Substitutions in a minibinder against a GDSL family lipase

The target is a GDSL family lipase from Micrococcales: MSTTSRSAIGRALGGAAMRRLGGILRNQQLARRDQFEATGAQANRIVFLGDSISEFGNWDEWFPDAPVLNRGIGGETSGMVLDRLDSAIGTPLGVFLLIGTNDLTAALPEPLIVHTVGRILDGIERRAPGTPVWVQSVMPRSAKFRDELDSINGRLQTLVTERPDHIRYLDLWPALSTADGALRNEFTRDHLHLNGEGYRAWTDVLRPIVDRITSGD

The starting binder is: MKESISELIKQLEKLIDKGKKNPSPKTISEIVKLWQKILDTVTDDSSDDDLDKIDAIYEELMI

The two are predicted to dock like this:
């Protein structure tokens, strides 16, 4: 299924519906954003930066011995994450970035998504030079998104290879995807968000990295 | 191409301002069509300035 065909349908349906849902979601996003501004950017934390998938992770429970910090806000695009780096990025020990699925839902073009993630990486580097960042692959959804997600993730991987060694690409698909490119049924109820077993699979991938960061390795 | 992406962005900004002050189904339809045209025109060669403006417009539409 081509990006153009699906994008046209998404754009046609998204205009009015997006405004109604966007208004409610935006108020909730701003409230959470305001709380982050009040608590401020923090030192010596492992920052989970992204959208609802990052927000809904109970990181303190999955990593009780690590200084994890949740900076996910549901519904956000890469541009919205870019706008709040001042409250997300102090002097972190490391950053797990997961963003892009809402950009896809909004039918934003791949060059824009990749550009904006590049801006996020530049913004993190400016605020916290040399800080390790794991750019995580946009997760699988239903199988019909496979080709578009393969394309976006390939470009994100290229974006990372053009940057210093402390910027890393983390491919989540072996842990989360079926052979045909869908999010595994046992990990999801809606082919977008993870259930508990989905978070377990994800955190099992992250744990060696989290352990390395917290040990000072 | 008859119009640059920068010119289309300026046209869209005007339509958005009009729609904020006096929303109508016609104005919303024109916004959606021009937005779709802008997104379809984006390429790897699009300037960083144009891309930044497009993202700013998307965020404005979501407010």
């Amino acid at each position: 299924m081509s990006t153009t065909s699906r994008s046209a349908i998404g754009r046609a349906l998204g205009g009015a519906a997006m405004r109604r849902l966007g208004g409610i979601l935006r108020n909730q996003q701003l409230a959470r954003r305001d709380q982050f501004e009040a608590t401020g950017a923090q030192a010596n934390r492992i920052v989970f930066l992204g959208d609802s998938i990052s927000e809904f992770g109970n990181w303190d429970e999955w990593f009780p011995d690590a200084p994890v910090l949740n900076r996910g806000i549901g519904g956000e695009t890469s541009g919205m994450v870019l706008d709040r780096l001042d409250s997300a990025i102090g002097t972190p020990l490391g950053v797990f970035l997961l963003i892009g699925t809402n950009d896809l839902t909004a039918a934003l073009p791949e060059p824009l998504i990749v550009h904006t993630v590049g801006r996020i990486l530049d913004g993190i580097e400016r605020r916290a030079p040399g800080t390790p960042v794991w750019v995580q692959s946009v997760m699988p959804r239903s199988a019909k998104f496979r080709d578009e997600l393969d394309s976006i993730n390939g470009r994100l991987q290229t974006l990372v290879t053009e940057r210093p060694d402390h910027i890393r690409y983390l491919d989540l698909w072996p842990a989360l995807s079926t052979a045909d490119g869908a999010l595994r049924n046992e990990f999801t109820r809606d082919h977008l968000h993870l259930n508990g077993e989905g978070y377990r699979a994800w955190t099992d991938v992250l744990r060696p990295i989290v352990d390395r960061i917290t040990s000072g390795d | 191409m008859k119009e640059s992406i920068s010119e289309l962005i300026k046209q869209l900004e005007k339509l958005i301002d009009k729609g904020k002050k006096n929303p109508s189904p016609k104005t919303i339809s024109e916004i959606v069509k021009l937005w779709q045209k802008i997104l379809d025109t984006v390429t790897d060669d699009s300037s960083d300035d144009d891309l930044d403006k497009i993202d700013a417009i998307y965020e404005e539409l979501m407010i």

All structures and outcomes here are a model's predictions, plausible but untested by experiment.

Round 1. Binder M62, in helix 3, rests against target M18 and M80, while S29 in helix 2 has no steady partner. Should S to D at position 29 with M to F at position 62 be avoided?

Prediction: Yes, modelled binding drops, and the starting design remains the parent sequence. The variant cannot be placed reliably on the target. A rigid ring may fit less well than flexible methionine, though either substitution could be responsible.

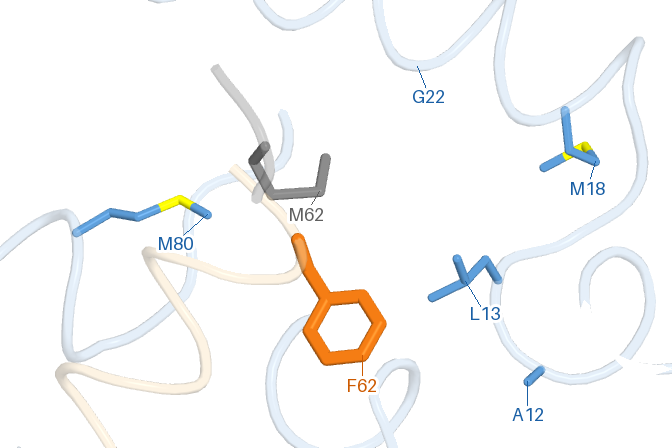
M to F at position 62 near target M18 and M80, with the old side chain gray, the new one orange and target residues blue. Each close-up shows one of several predicted models, with close polar atoms joined by dashes; some don't hold up in repeat predictions, and the text doesn't count them.

Round 2. Binder L39, in helix 2, leans on target P109, and loop residue T43 grazes target P111. Do L to I at position 39 and T to I at position 43 make a stronger binder than the parent sequence, or a weaker one?

Prediction: A weaker one is expected, and the pair is dropped. No dependable pose emerges. Isoleucine branches closer to the backbone than leucine and may meet P109 less comfortably.

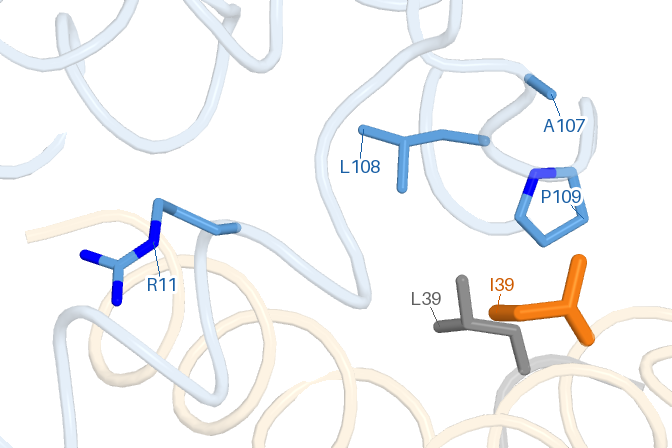
L to I at position 39, beside target L108 and P109.

Round 3. In helix 3, binder D52 hydrogen-bonds to target H115 and forms a salt bridge with R119, while binder L61 makes no lasting contact. Would you expect D to T at position 52 and L to E at position 61 to help the binder engage the target?

Prediction: No, modelled engagement seems unaffected, so the parent sequence stands. T52 lies against R119 and hydrogen-bonds to it. Binder I54 and D55 reach target L112, and D55 also bonds to T116. These gains may offset the lost salt bridge.

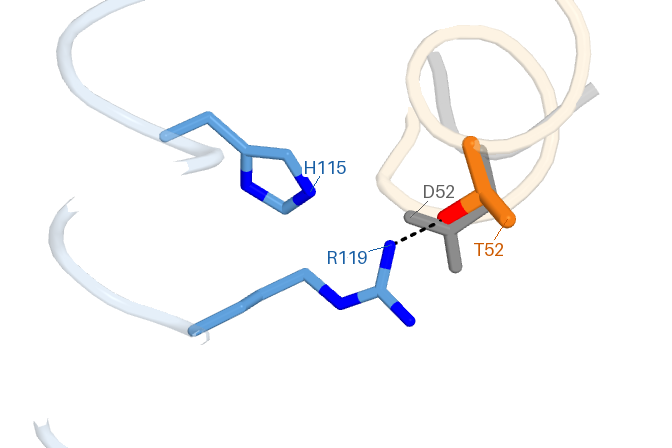
D to T at position 52, with target H115 and R119.

Round 4. Binder D48, in helix 3, touches and hydrogen-bonds to target H115, while E60 in the same helix has no regular partner. Do D to A at position 48 and E to A at position 60 impair binding?

Prediction: No, computed binding is left intact, though the pair is not kept. The pose shifts and A48 only brushes H115, suggesting that the hydrogen bond is dispensable.

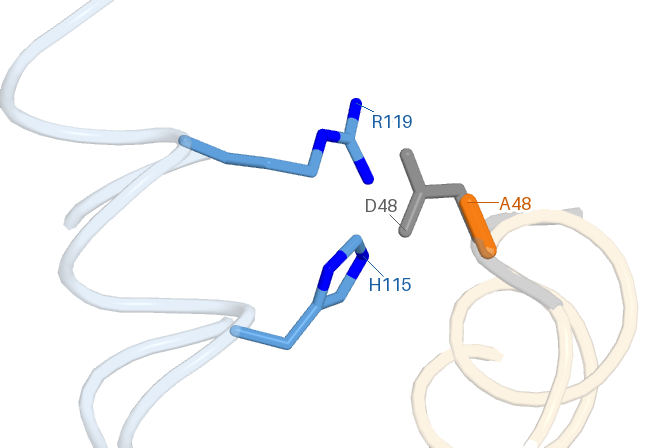
D to A at position 48, with target H115 and R119.

Round 5. Binder D48 still bonds to target H115, and D40 in helix 2 has no steady contact. Should D to Q at position 40 with D to Q at position 48 be avoided?

Prediction: Not necessarily; the predicted effect is neutral, and the parent sequence stays. Q48 rests on H115 without the hydrogen bond, while binder D55 picks up target L112 and T116. Position 48 apparently needs no negative charge.

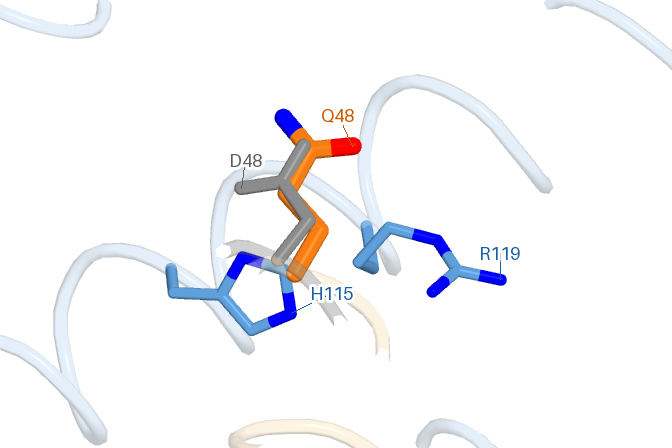
D to Q at position 48, with target H115 and R119.

Round 6. Binder P25, early in helix 2, makes no consistent contact with the target. Which better describes the variant with P to E at position 25: a stronger binder than the parent sequence, or a weaker one?

Prediction: A weaker one in the model, so proline stays. The variant has no trustworthy pose, and contacts do not explain the loss. Proline often suits a helix's first turn and may support the fold here.

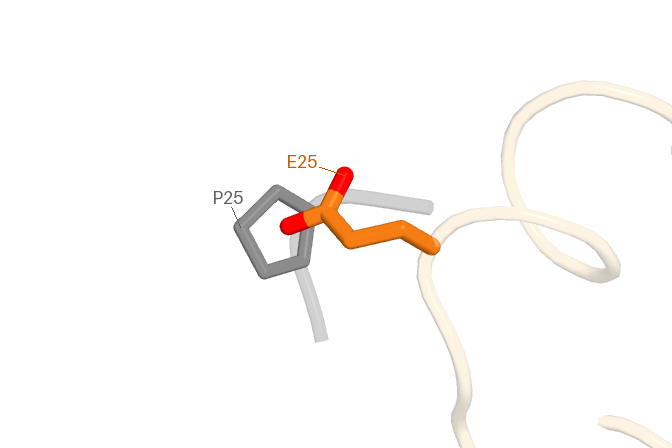
P to E at position 25, with no target residue near enough to draw.

Round 7. Binder L39 sits against target P109, and binder T43 just reaches target P111. Would you expect L to V at position 39 and T to F at position 43 to help engagement?

Prediction: No, they are expected to hinder it and are discarded. The binder's placement becomes uncertain. As in round 2, a side chain branched near the backbone may replace leucine poorly, but both rounds also put a larger hydrophobic residue in the loop.

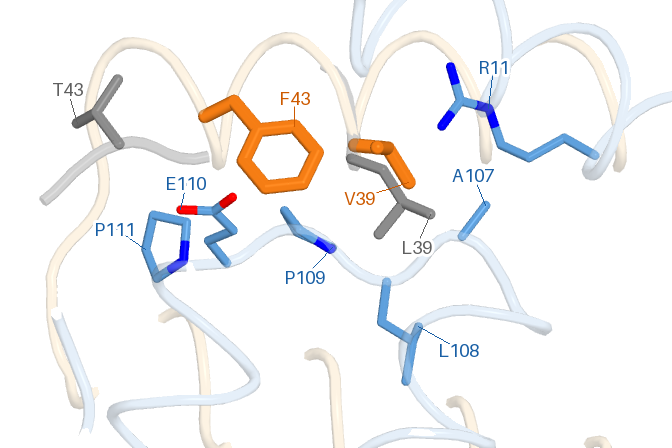
L to V at position 39 and T to F at position 43, laid onto the earlier pose near target P109 and P111.

Round 8. Binder L51, in helix 3, nestles against target L112 and H115, and binder D48 bonds to that same histidine. Do D to L at position 48 and L to V at position 51 impair binding?

Prediction: Yes, predicted binding is impaired, and neither is kept. The model finds no convincing pose. Since position 48 tolerates alanine and glutamine, valine's shorter reach is a plausible cause, although leucine at 48 may also hurt.

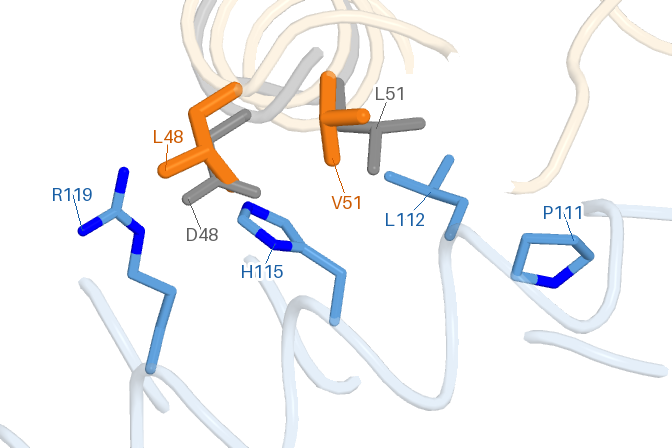
L to V at position 51 and D to L at position 48, laid onto the earlier pose near target L112 and H115.

Round 9. The binder's last residue, I63, lies against target R26, while binder D40 has no steady partner. Should D to A at position 40 with I to R at position 63 be avoided?

Prediction: No, the pair boosts predicted binding and enters the parent sequence. Neither new residue holds a steady contact, and binder E59 stops resting on target M80, so contacts do not explain the gain. Both substitutions make an acidic binder less negative, which might help.

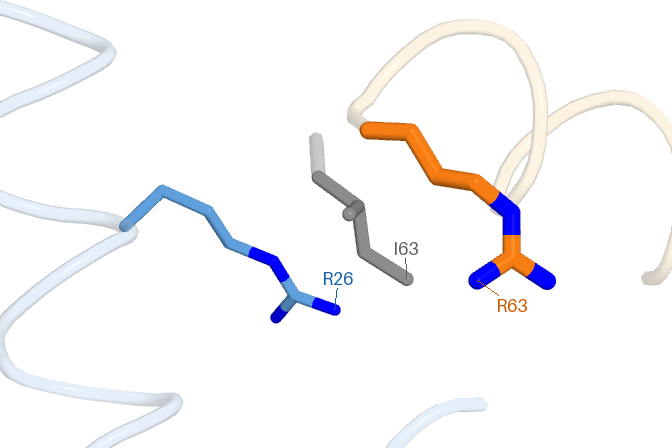
I to R at position 63, with target R26.

Round 10. Binder V32, in helix 2, touches target A12 and L13, while D55 in helix 3 skims target G79, L112 and T116. Do V to E at position 32 and D to N at position 55 give a stronger binder or a weaker one?

Prediction: A far stronger one is predicted, and it becomes the parent sequence. E32 keeps A12 and forms a salt bridge with target R19, while N55 hydrogen-bonds to T116. Binder W35 bonds to the target L13 backbone, and binder L39 and I54 gain target L108 and L112 respectively, though binder Y58 leaves target A106 and L108. The new charge pair may help, as may a neutral amide beside hydrophobic L112; their shares cannot be separated.

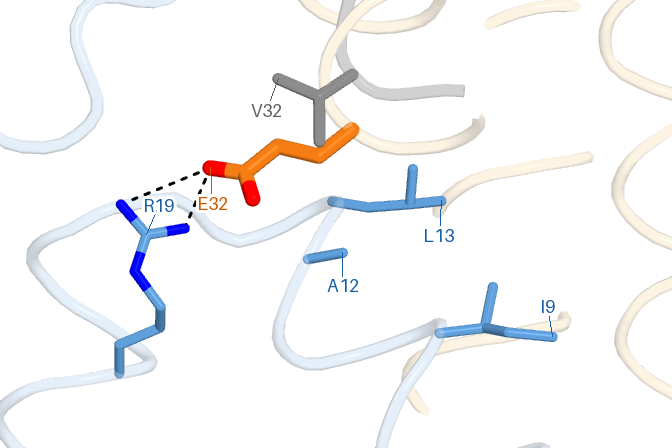
V to E at position 32, with target A12, L13 and R19.

Round 11. Binder E32 now contacts target A12 and R19, and binder L51 rests on target L112 and H115. Would you expect E to L at position 32 and L to G at position 51 to help engagement?

Prediction: No, they are expected to hinder it severely, and the parent sequence stands. No reliable pose remains. Leucine cannot form the salt bridge, while glycine removes a hydrophobic side chain and may loosen helix 3.

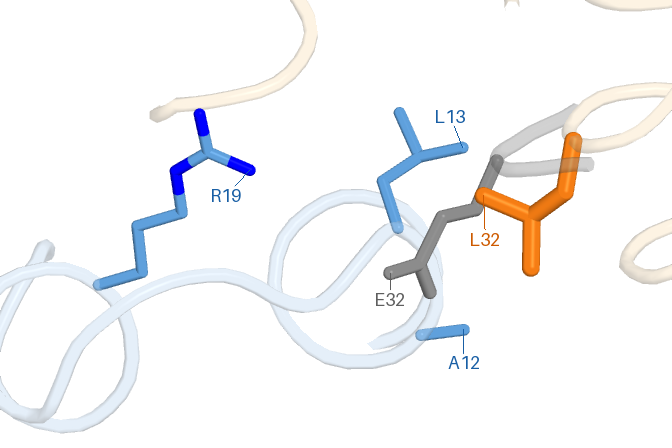
E to L at position 32, with target A12, L13 and R19.

Round 12. Binder loop residues D44 and R63 now form salt bridges with target R155 and D83 respectively, with R63 also near target R33. Binder L51 meets target L112 and H115, and binder M62 touches target G10, M18 and M80 while its backbone bonds to R26. Do D to L at position 44, L to Y at position 51, M to W at position 62 and R to A at position 63 impair binding?

Prediction: Yes, computed binding is badly impaired, and all four are dropped. The variant finds no settled position. Losing salt bridges and forcing in bulky rings could both contribute.

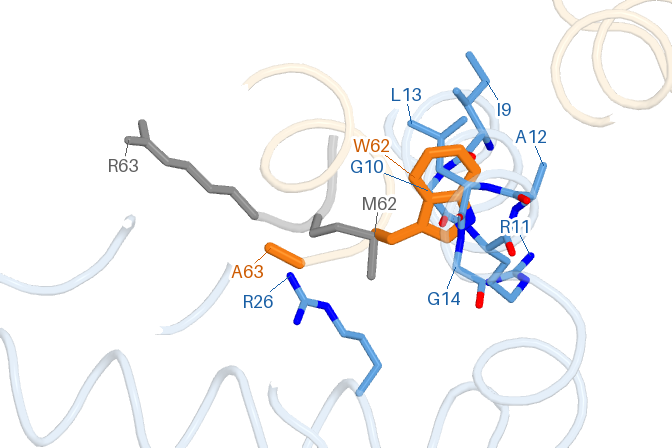
M to W at position 62 and R to A at position 63, laid onto the earlier pose near target G10, L13 and R26.

Round 13. In helix 3, binder D48 touches target H115, and binder Y58 lies across target L13 and M80. Should D to L at position 48 with Y to L at position 58 be avoided?

Prediction: Yes, modelled binding drops sharply, so the parent sequence is retained. L48 still touches H115, but L58 keeps only L13, and the backbone of binder E60 loses a hydrogen bond to target R6. Leucine may be a poor stand-in for a flat, polar ring, though position 48 could share the blame.

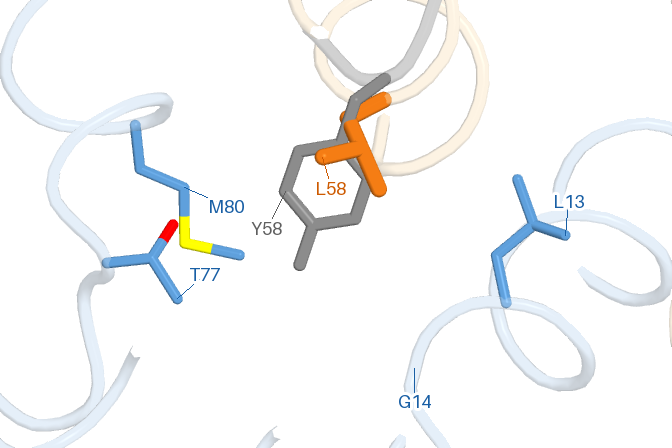
Y to L at position 58, with target L13, T77 and M80.

Round 14. Binder K20 in helix 1 touches target M1, and I28 in helix 2 touches target A8 and I9. Binder D44 pairs with target R155, and binder Y58 meets target L13 and M80. Do K to F at position 20, I to W at position 28, D to Q at position 44 and Y to M at position 58 give a stronger binder or a weaker one?

Prediction: A weaker one is computed, and it is set aside. F20 spreads over target M1, S5, R6 and I9, and W28 retains A8 and I9. Q44 touches target P111 and hydrogen-bonds to R155, while M58 only grazes target L112. Added contact with the target's N-terminus apparently fails to compensate for the lost salt bridge and ring.

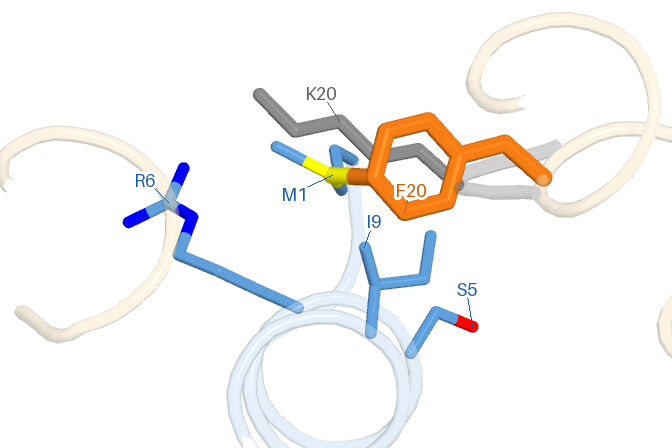
K to F at position 20, with target M1, S5, R6 and I9.

Round 15. Binder K20 and I28 still touch the target's N-terminal stretch, binder D48 meets target H115, and binder Y58 spans target L13 and M80. Would you expect K to R at position 20, I to K at position 28, D to A at position 48 and Y to H at position 58 to help engagement?

Prediction: Yes, they are expected to help, and all four join the parent sequence. The binder repositions, shedding contacts with target S5, I9 and A12. R20 and K28 have no steady partners, and A48 merely brushes target H115 and R119. H58 settles on target L108, while binder E59 touches M80 and bonds to its backbone. A smaller polar ring may suit this arrangement, but no single substitution can be credited.

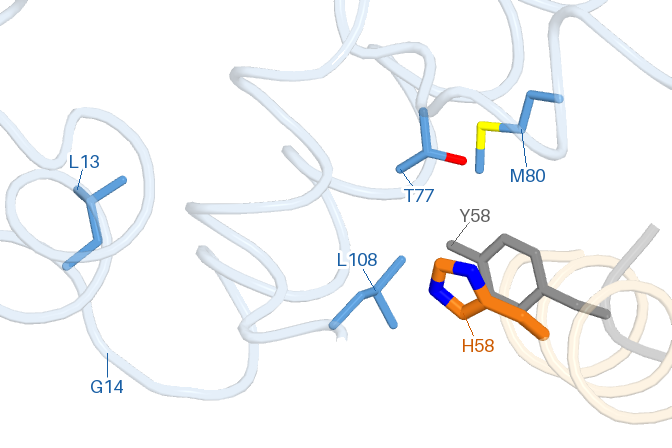
Y to H at position 58, with target L13, T77, M80 and L108.

Round 16. Binder E59, in helix 3, touches target M80, bonds to its backbone and sits near the similarly charged target D83. Does E to I at position 59 impair binding?

Prediction: No, it improves predicted binding and is carried forward. I59 fits against M80 and D83, and binder H58 gains a hydrogen bond to target T77. Replacing charge repulsion with nonpolar packing probably outweighs the lost bond.

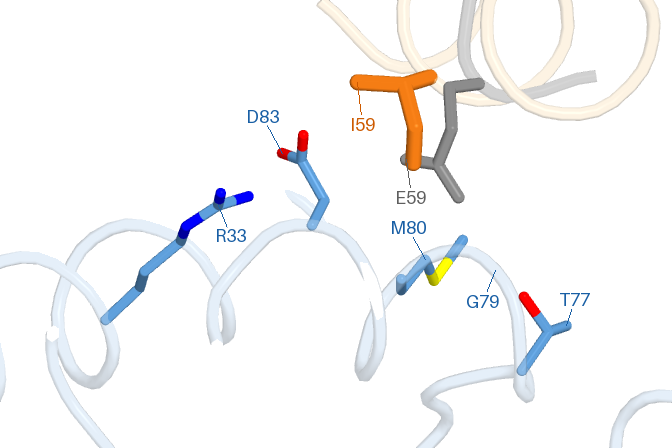
E to I at position 59, with target T77, M80 and D83.

Round 17. Binder L39 covers target L108 and P109. Binder M62 rests on target R26 and M80, with its backbone bonded to R26. Should L to D at position 39 with M to G at position 62 be avoided?

Prediction: Yes, computed binding falls steeply, and the pair is rejected. In a shifted pose, D39 keeps only P109 and G62 hardly reaches R26. Binder H58 loses its bond to target T77, and binder I59 leaves M80. A charge against a hydrophobic patch and a missing methionine side chain may both be costly.

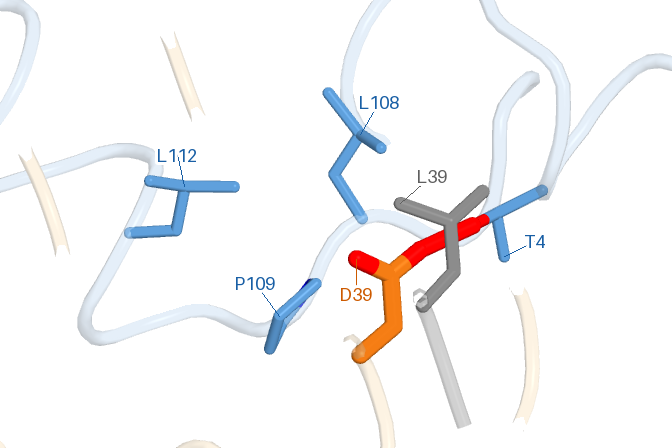
L to D at position 39, with target L108, P109 and L112.

Round 18. In the current parent sequence, neither E32 nor Q36 in helix 2 holds a steady target contact. Do E to Q at position 32 and Q to V at position 36 give a stronger binder or a weaker one?

Prediction: Neither; it is predicted to bind about equally and is not adopted. Q32 and V36 also lack steady partners, suggesting that the earlier salt bridge to target R19 is unnecessary in this pose.

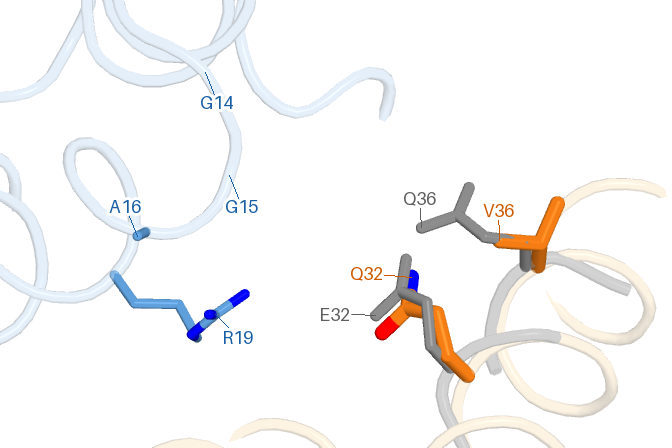
E to Q at position 32 and Q to V at position 36, with target G15, A16 and R19.

The best design comes from round 16 and carries the substitutions of rounds 9, 10, 15 and 16. It is predicted to bind far better than the start, with a confidently modelled interface: MKESISELIKQLEKLIDKGRKNPSPKTKSEIEKLWQKILATVTDDSSADDLDKINAIHIELMR

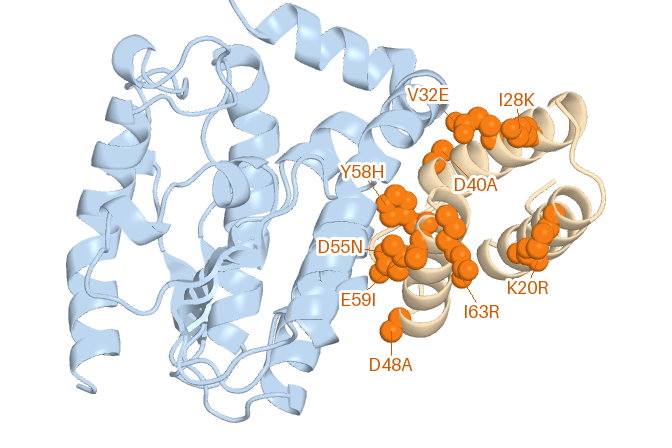
The final complex, with the target pale blue, the binder pale orange and side chains that differ from the start as orange spheres.

What does this target want from a binder? The predictions favor hydrophobic side chains along target L108, P109, P111 and L112, supplied by binder L39, V42, L51 and I54. Polar contacts border this patch: binder D44 pairs with target R155, binder N55 bonds to target T116, and binder D52 engages target H115 and R119, although threonine seems tolerated at 52. Farther along helix 3, they favor a polar ring at 58 for target T77, a nonpolar residue at 59 beside target M80 and D83, and flexible methionine at 62 against target R26 and M80.

The predictions argue against glutamate at binder position 59 or in place of P25. They also favor keeping binder L39, L51 and M62, since every variant that replaces one fares worse, though always alongside other substitutions. With the same caveat, they disfavor leucine at 48, leucine or methionine at 58, and giving up the negative charge at 44.